Engineer: The binder covers a surface made mostly of loops, with a few strand residues, on an exported protein from Burkholderiales.

The target sequence is: MKKSTAALSIALVLSLPAYAANNIGQCVYPKTKVGSNGNLVFKHPIYVLDAPNATAPKRALTTFAAFTVKAEAPGGFVKLVTVPNYDLPNPDSVAGKVIGWAKLSDFDFQELRNCN

The starting design, a helical minibinder of 89 residues, is: QPPTIAELYKAGGKREKAILEQLRKLLLNNKFKREMHEIGVSKNEVVARAFERILSELGSSEDAPEPSDEEVMEIIDEVLEELRREKQQ

Co-folded model of the target and the binder:
Amino acid sequence: MKKSTAALSIALVLSLPAYAANNIGQCVYPKTKVGSNGNLVFKHPIYVLDAPNATAPKRALTTFAAFTVKAEAPGGFVKLVTVPNYDLPNPDSVAGKVIGWAKLSDFDFQELRNCN
Amino acid sequence: QPPTIAELYKAGGKREKAILEQLRKLLLNNKFKREMHEIGVSKNEVVARAFERILSELGSSEDAPEPSDEEVMEIIDEVLEELRREKQQ
Repeated sequence: MKKSTAALSIALVLSLPAYAANNIGQCVYPKTKVGSNGNLVFKHPIYVLDAPNATAPKRALTTFAAFTVKAEAPGGFVKLVTVPNYDLPNPDSVAGKVIGWAKLSDFDFQELRNCN
Repeated sequence: QPPTIAELYKAGGKREKAILEQLRKLLLNNKFKREMHEIGVSKNEVVARAFERILSELGSSEDAPEPSDEEVMEIIDEVLEELRREKQQ
């Protein structure tokens, strides 16, 4: 007589891999809107803060460029690092500098995902 | 001289304006910026060629679908490869 097969019920905990819980290493750039001649401009003012909280000293972001996310903190804050600037003769001269903390919601991810 | 992005934008209808906005945004990707820098070509040259090719290959009617980012990026890659070959002469 063949044995009976017991079906094991396993509670499968589904993660949301499509939404990547970890943004570190991702390439971002400021959210934009279209200006009068089709050029891209900041959608709204973006601030860079000395610490990941809303009361920290801040300064306006004036450079429309890509950044790498170096770290994350509660409240939707990300630490931003500069990347090579291919508008310069030596693109690497400005790369790798921490500029501060910003709200991730002020940025979009680059379609190609790497800043290189 | 190829037309500037601003000249193309001013002349274009709604769909053409959207395509030019898409091209400007996609060319912010560092891969494309690096390639343009390596080849020694301007953004205006790349946009002008890519725009013409998009309209030719993906349709020029105002009723045609807006191209996907993937389709436009493939066209940008083709344009950059052509320009790279031209610079090797």

Analyst: All the structures and effects on binding here are computed, not measured, so they may be mistaken.

Engineer: What happens when the binder takes Leu28 to Trp together with Asn30 to Tyr?

Analyst: Predicted affinity is far lower, so the starting design stays. Leu28, ending helix 2, rests against target Tyr29, Leu40 and Phe64, while Asn30, beginning helix 3, hydrogen-bonds to the target backbone at Pro84 and Cys115. The mutant cannot be placed reliably on the target. The big rings may not fit, but neither can be blamed alone.

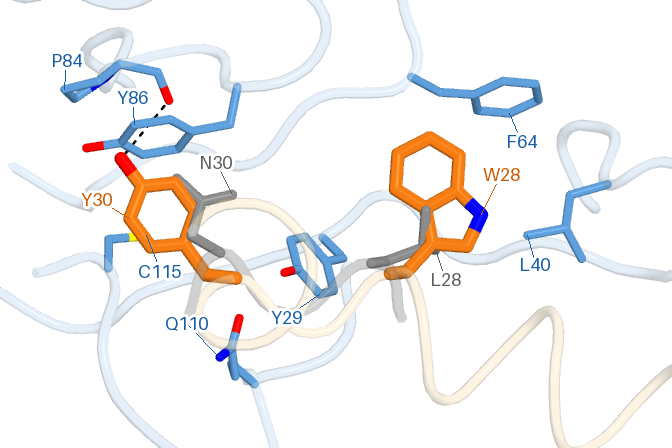
Leu28 to Trp and Asn30 to Tyr, with old side chains gray, new ones orange, and target residues including Tyr29, Leu40 and Tyr86 blue. In every panel, a dashed line is a polar contact in that particular model; the text counts only contacts that most of the models share.

Engineer: And Leu28 to Met?

Analyst: It is predicted to bind worse than the starting design. Methionine keeps the contacts with target Tyr29, Leu40 and Gln110 but loses Phe64. Compact, branched leucine may fit this hydrophobic patch better than a flexible chain.

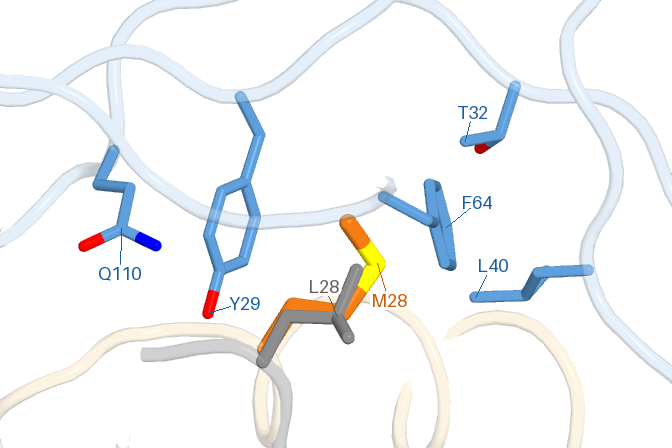
Leu28 to Met, with target Tyr29, Leu40 and Phe64.

Engineer: What about Lys25 to Arg, in helix 2?

Analyst: Predicted affinity is about the same, and lysine stays. The salt bridge moves from target Asp108 to Glu111, plausibly an even trade, and binder Arg24 gains a hydrogen bond to target Asn39.

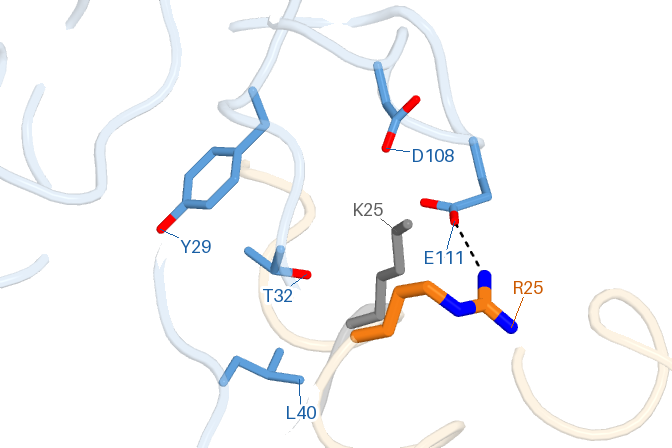
Lys25 to Arg, with target Asp108 and Glu111.

Engineer: How does Asn30 to Gln fare?

Analyst: This mutant is predicted to bind better and becomes the best design so far. Glutamine keeps the hydrogen bond to target Pro84, gives up the one to Cys115, and newly touches Ala66 and Val83. Its extra methylene probably lets it fill more space while still offering an amide to the target backbone.

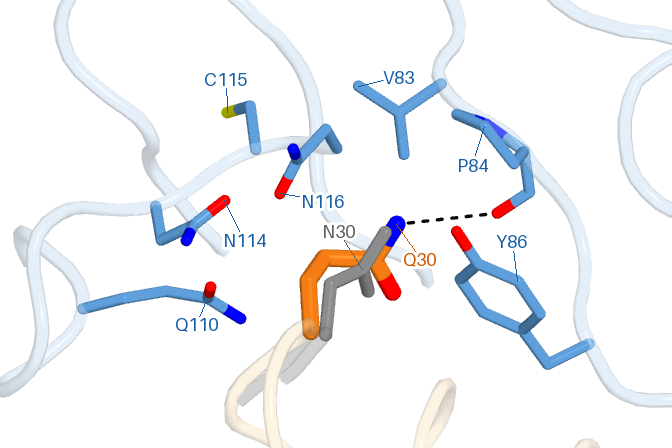
Asn30 to Gln, with target Val83, Pro84, Tyr86 and Cys115.

Engineer: Suppose we add Glu21 to Val and Asn29 to Asp.

Analyst: Predicted affinity is higher, so both join Gln30. Valine, in helix 2, touches target Val34 as glutamate does, and may be a better partner for that nonpolar side chain. Asp29, in the loop between helices 2 and 3, keeps the hydrogen bonds to the backbone of target Glu111 and Leu112 but loses the one to the Glu111 side chain. Nearby, binder Lys25 gains contact with target Leu40. Either mutation, or both, could be responsible.

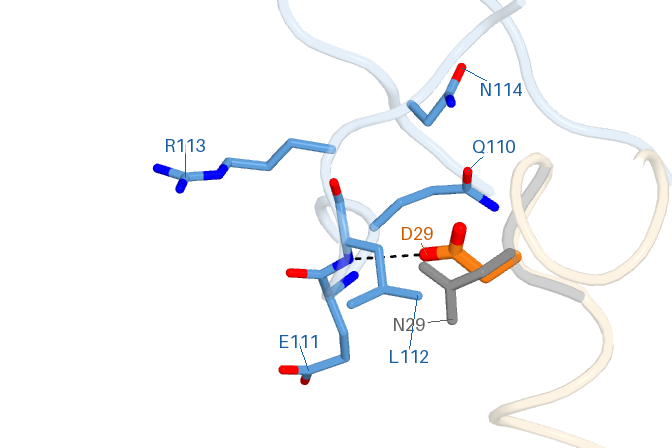
Asn29 to Asp, with target Gln110, Glu111 and Leu112.

Engineer: What does Arg24 to Gln do, in helix 2?

Analyst: The mutant is predicted to bind better, making Val21, Gln24, Asp29 and Gln30 the changes in the best design so far. Arginine spreads across target Asn37 through Leu40, whereas glutamine keeps only the hydrogen bond to the Gly38 backbone and the contact with Leu40. Elsewhere, binder Gln30 gains a hydrogen bond to the backbone of target Cys115. The shorter, neutral side chain may let the wider interface settle.

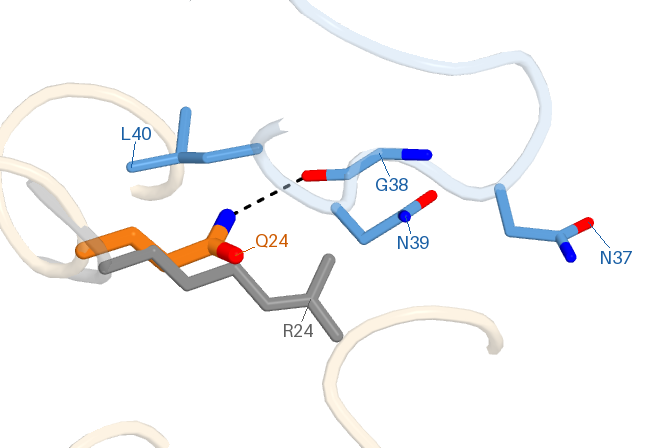
Arg24 to Gln, with target Asn37, Gly38, Asn39 and Leu40.

Engineer: And Phe32 to Tyr, in helix 3?

Analyst: Predicted affinity hardly moves, so phenylalanine remains. It leans on target Leu112, while tyrosine finds no lasting partner, which suggests that this contact contributes little.

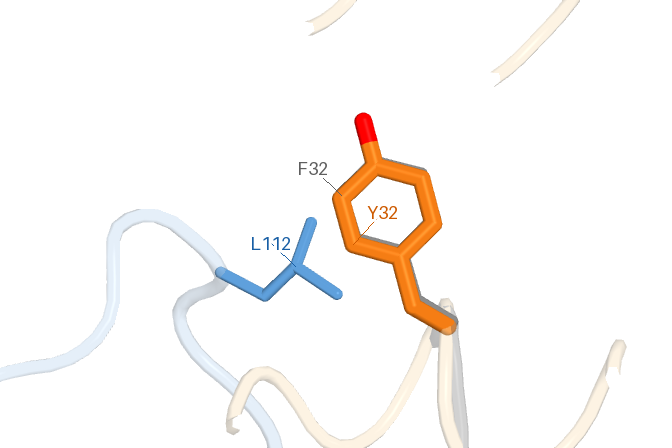
Phe32 to Tyr, with target Leu112.

Engineer: Further along that helix, what about His37 to Ile?

Analyst: It is predicted to bind far worse and is dropped. Histidine lies against target Tyr86 and Pro91 and hydrogen-bonds to the Leu88 backbone. Isoleucine retains only Tyr86, probably because it has neither a flat ring nor a side-chain hydrogen-bond donor.

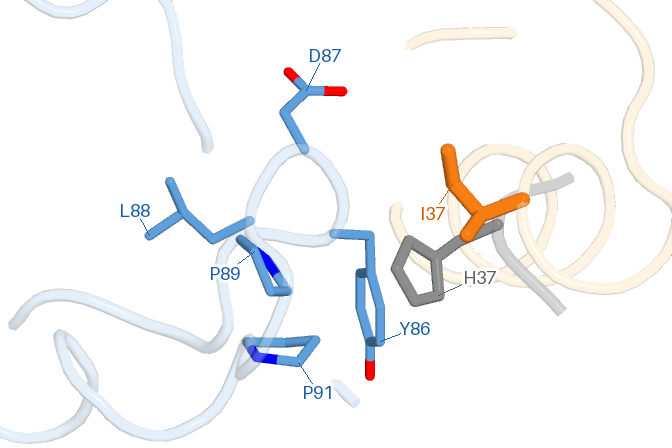
His37 to Ile, with target Tyr86, Leu88 and Pro91.

Engineer: What comes of pairing Leu28 to Tyr with Arg34 to Leu?

Analyst: Predicted affinity is lower, and neither is kept. Tyr28 reaches target Phe64, which leucine does not touch in the best design so far, so that contact is no guarantee of improvement. In helix 3, Leu34 still meets target Tyr86 but lacks arginine's hydrogen bond to the Asn116 backbone. The cost could come from that loss, from bulk at position 28, or both.

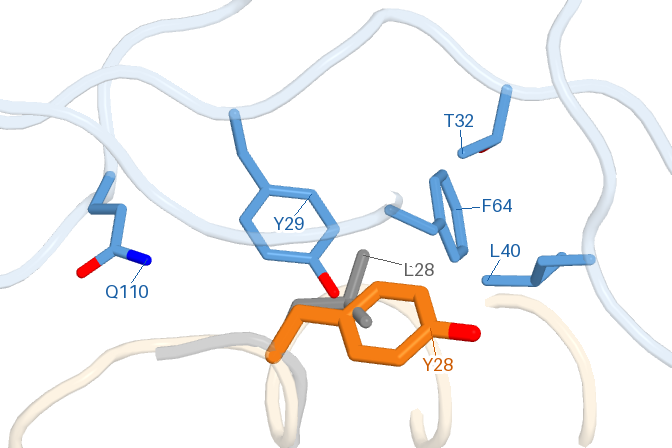
Leu28 to Tyr, with target Tyr29, Leu40 and Phe64.

Engineer: In helix 1, how about Ala6 to Pro?

Analyst: Predicted binding is essentially unchanged, so alanine stays. It only grazes target Asn37, and proline makes fuller contact, while binder Arg34 loses its hydrogen bond to target Asn116. Proline may be tolerated because it sits near the start of the helix.

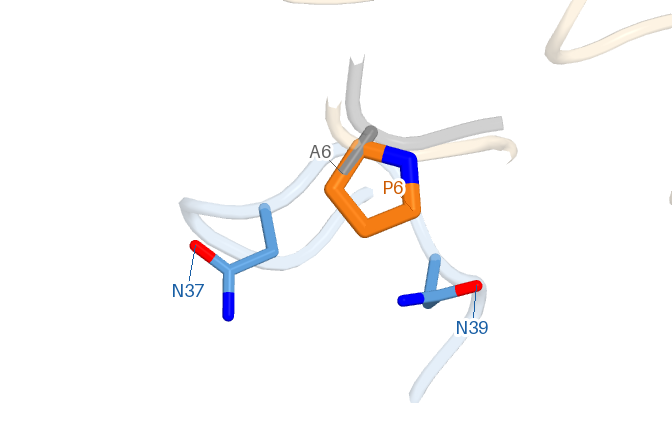
Ala6 to Pro, with target Asn37 and Asn39.

Engineer: And Tyr9 to Leu, in the same helix?

Analyst: That mutant is predicted to bind worse and is set aside. Tyrosine spans target Val34, Asn37 and Gly38, but leucine reaches only Gly38. New contacts from binder Ile5 to target Gly38 and binder Lys43 to target Asn39 apparently do not make up for the broad ring.

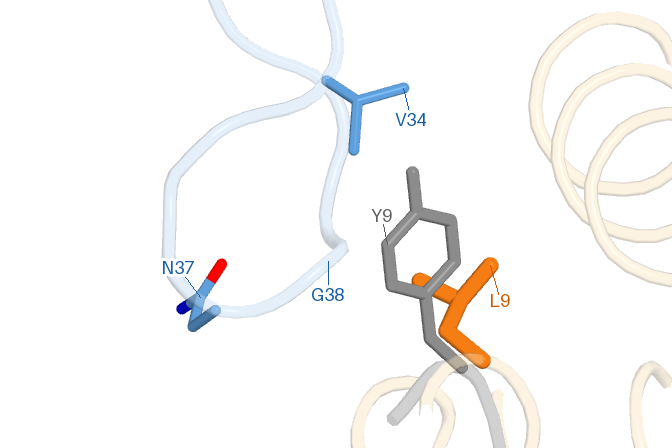
Tyr9 to Leu, with target Val34, Asn37 and Gly38.

Engineer: What if helix 5 takes Glu70 to Leu and Met73 to Leu?

Analyst: Predicted affinity stays about level, and neither carries forward. Leu70 removes a negative charge near target Glu111, while Leu73 keeps methionine's contact with target Leu112 but loses Glu111. The effects may cancel, or both may be small.

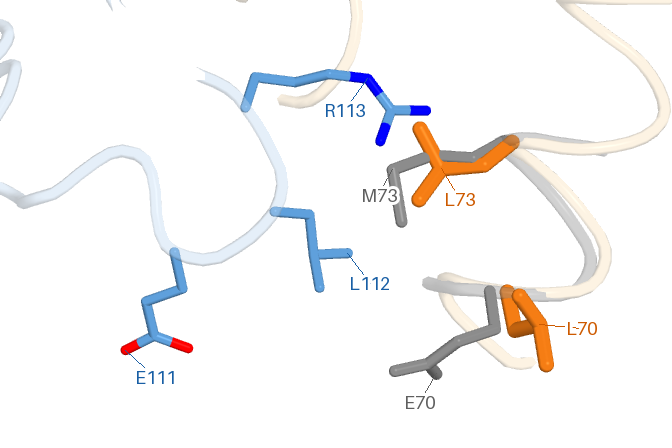
Glu70 to Leu and Met73 to Leu, with target Glu111, Leu112 and Arg113.

Engineer: How about Phe32 to Met with His37 to Trp?

Analyst: The pair is predicted to bind about as well as the best design so far, which stays. Met32 and binder Asp29 both lose touch with target Leu112. Tryptophan, however, reproduces histidine's contacts with target Tyr86, Pro91 and the Leu88 backbone. Set beside isoleucine, this suggests that position 37 needs a ring bearing an NH.

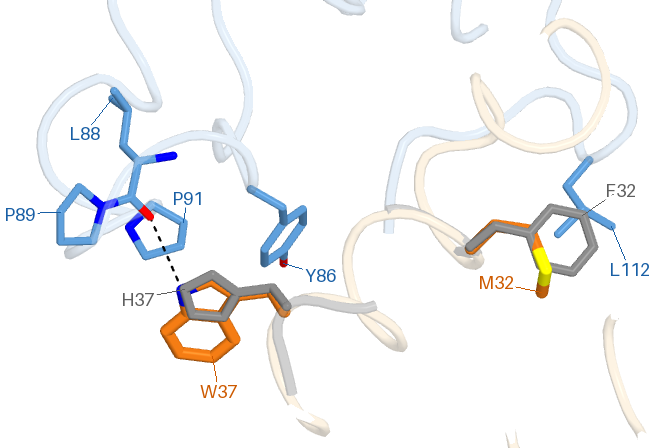
Phe32 to Met and His37 to Trp, with target Tyr86, Leu88, Pro91 and Leu112.

Engineer: What does Glu70 to His do?

Analyst: There is no real change in predicted affinity, so glutamate remains. Histidine removes the like charge near target Glu111 and makes no stable contact itself, so that repulsion seems to matter little.

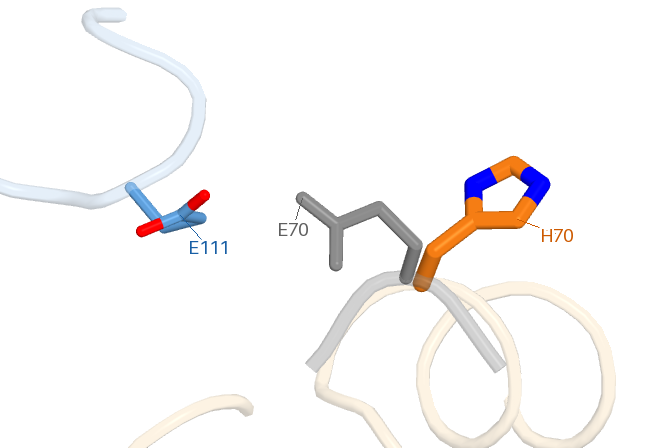
Glu70 to His, with target Glu111.

Engineer: And Arg34 to Pro?

Analyst: Predicted affinity is far lower, so arginine stays. Proline still touches target Tyr86 but loses the hydrogen bond to Asn116. Binder Gln30 also loses target Ala66 and Tyr86, and binder Asp29 its hydrogen bond to target Leu112. Because the Asn116 bond disappears without penalty in the Ala6 mutant, distortion of helix 3 by proline is the likelier cause.

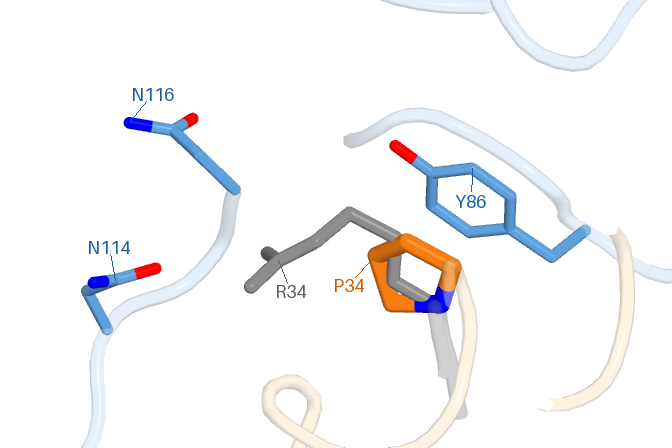
Arg34 to Pro, with target Tyr86, Asn114 and Asn116.

Engineer: What about Lys31 to His, early in helix 3?

Analyst: It is predicted to bind much the same and is not adopted. Both side chains rest on target Leu112, so that contact does not appear to need lysine in particular.

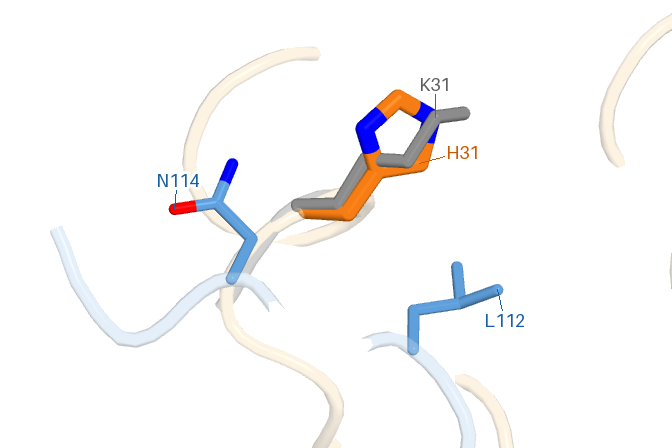
Lys31 to His, with target Leu112 and Asn114.

Engineer: Which design is best overall?

Analyst: The one carrying Glu21 to Val, Arg24 to Gln, Asn29 to Asp and Asn30 to Gln. Its predicted affinity is far higher than the starting design's, and its interface is modelled with confidence.

Its sequence is: QPPTIAELYKAGGKREKAILVQLQKLLLDQKFKREMHEIGVSKNEVVARAFERILSELGSSEDAPEPSDEEVMEIIDEVLEELRREKQQ

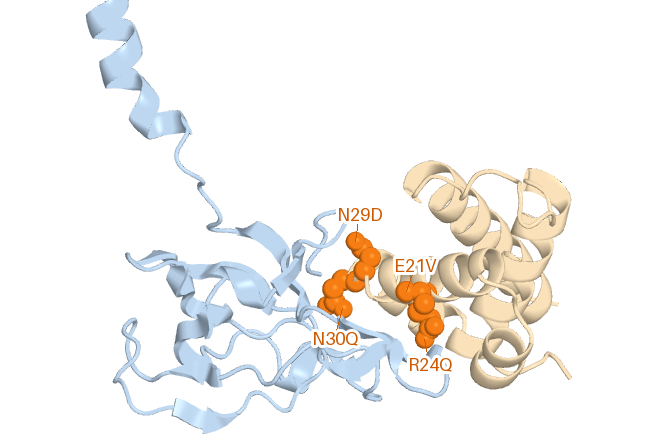
The final complex, with the target pale blue, the binder pale orange, and side chains that differ from the start as orange spheres.

Engineer: So what does this target want from a binder?

Analyst: The predictions favor hydrogen bonds to the backbone of its loops, combined with well-fitted nonpolar contacts. At binder position 30, they favor glutamine, bonding to target Pro84 and Cys115 while reaching Ala66 and Val83. Leucine suits position 28, against target Tyr29 and Leu40. Position 37 seems to need a ring that donates a hydrogen bond to target Leu88, and position 9 a broad ring over target Val34, Asn37 and Gly38. Glutamine is preferred to arginine at position 24, and Val21 and Asp29 are favored as a pair.

Binder positions 6, 25, 31, 32, 70 and 73 tolerate the mutations tried without gaining from them. The predictions argue against proline at 34, branched aliphatic replacements for the rings at 9 and 37, and methionine at 28. Large aromatics at 28 and 30 also look unfavorable, though they appear only in paired mutations.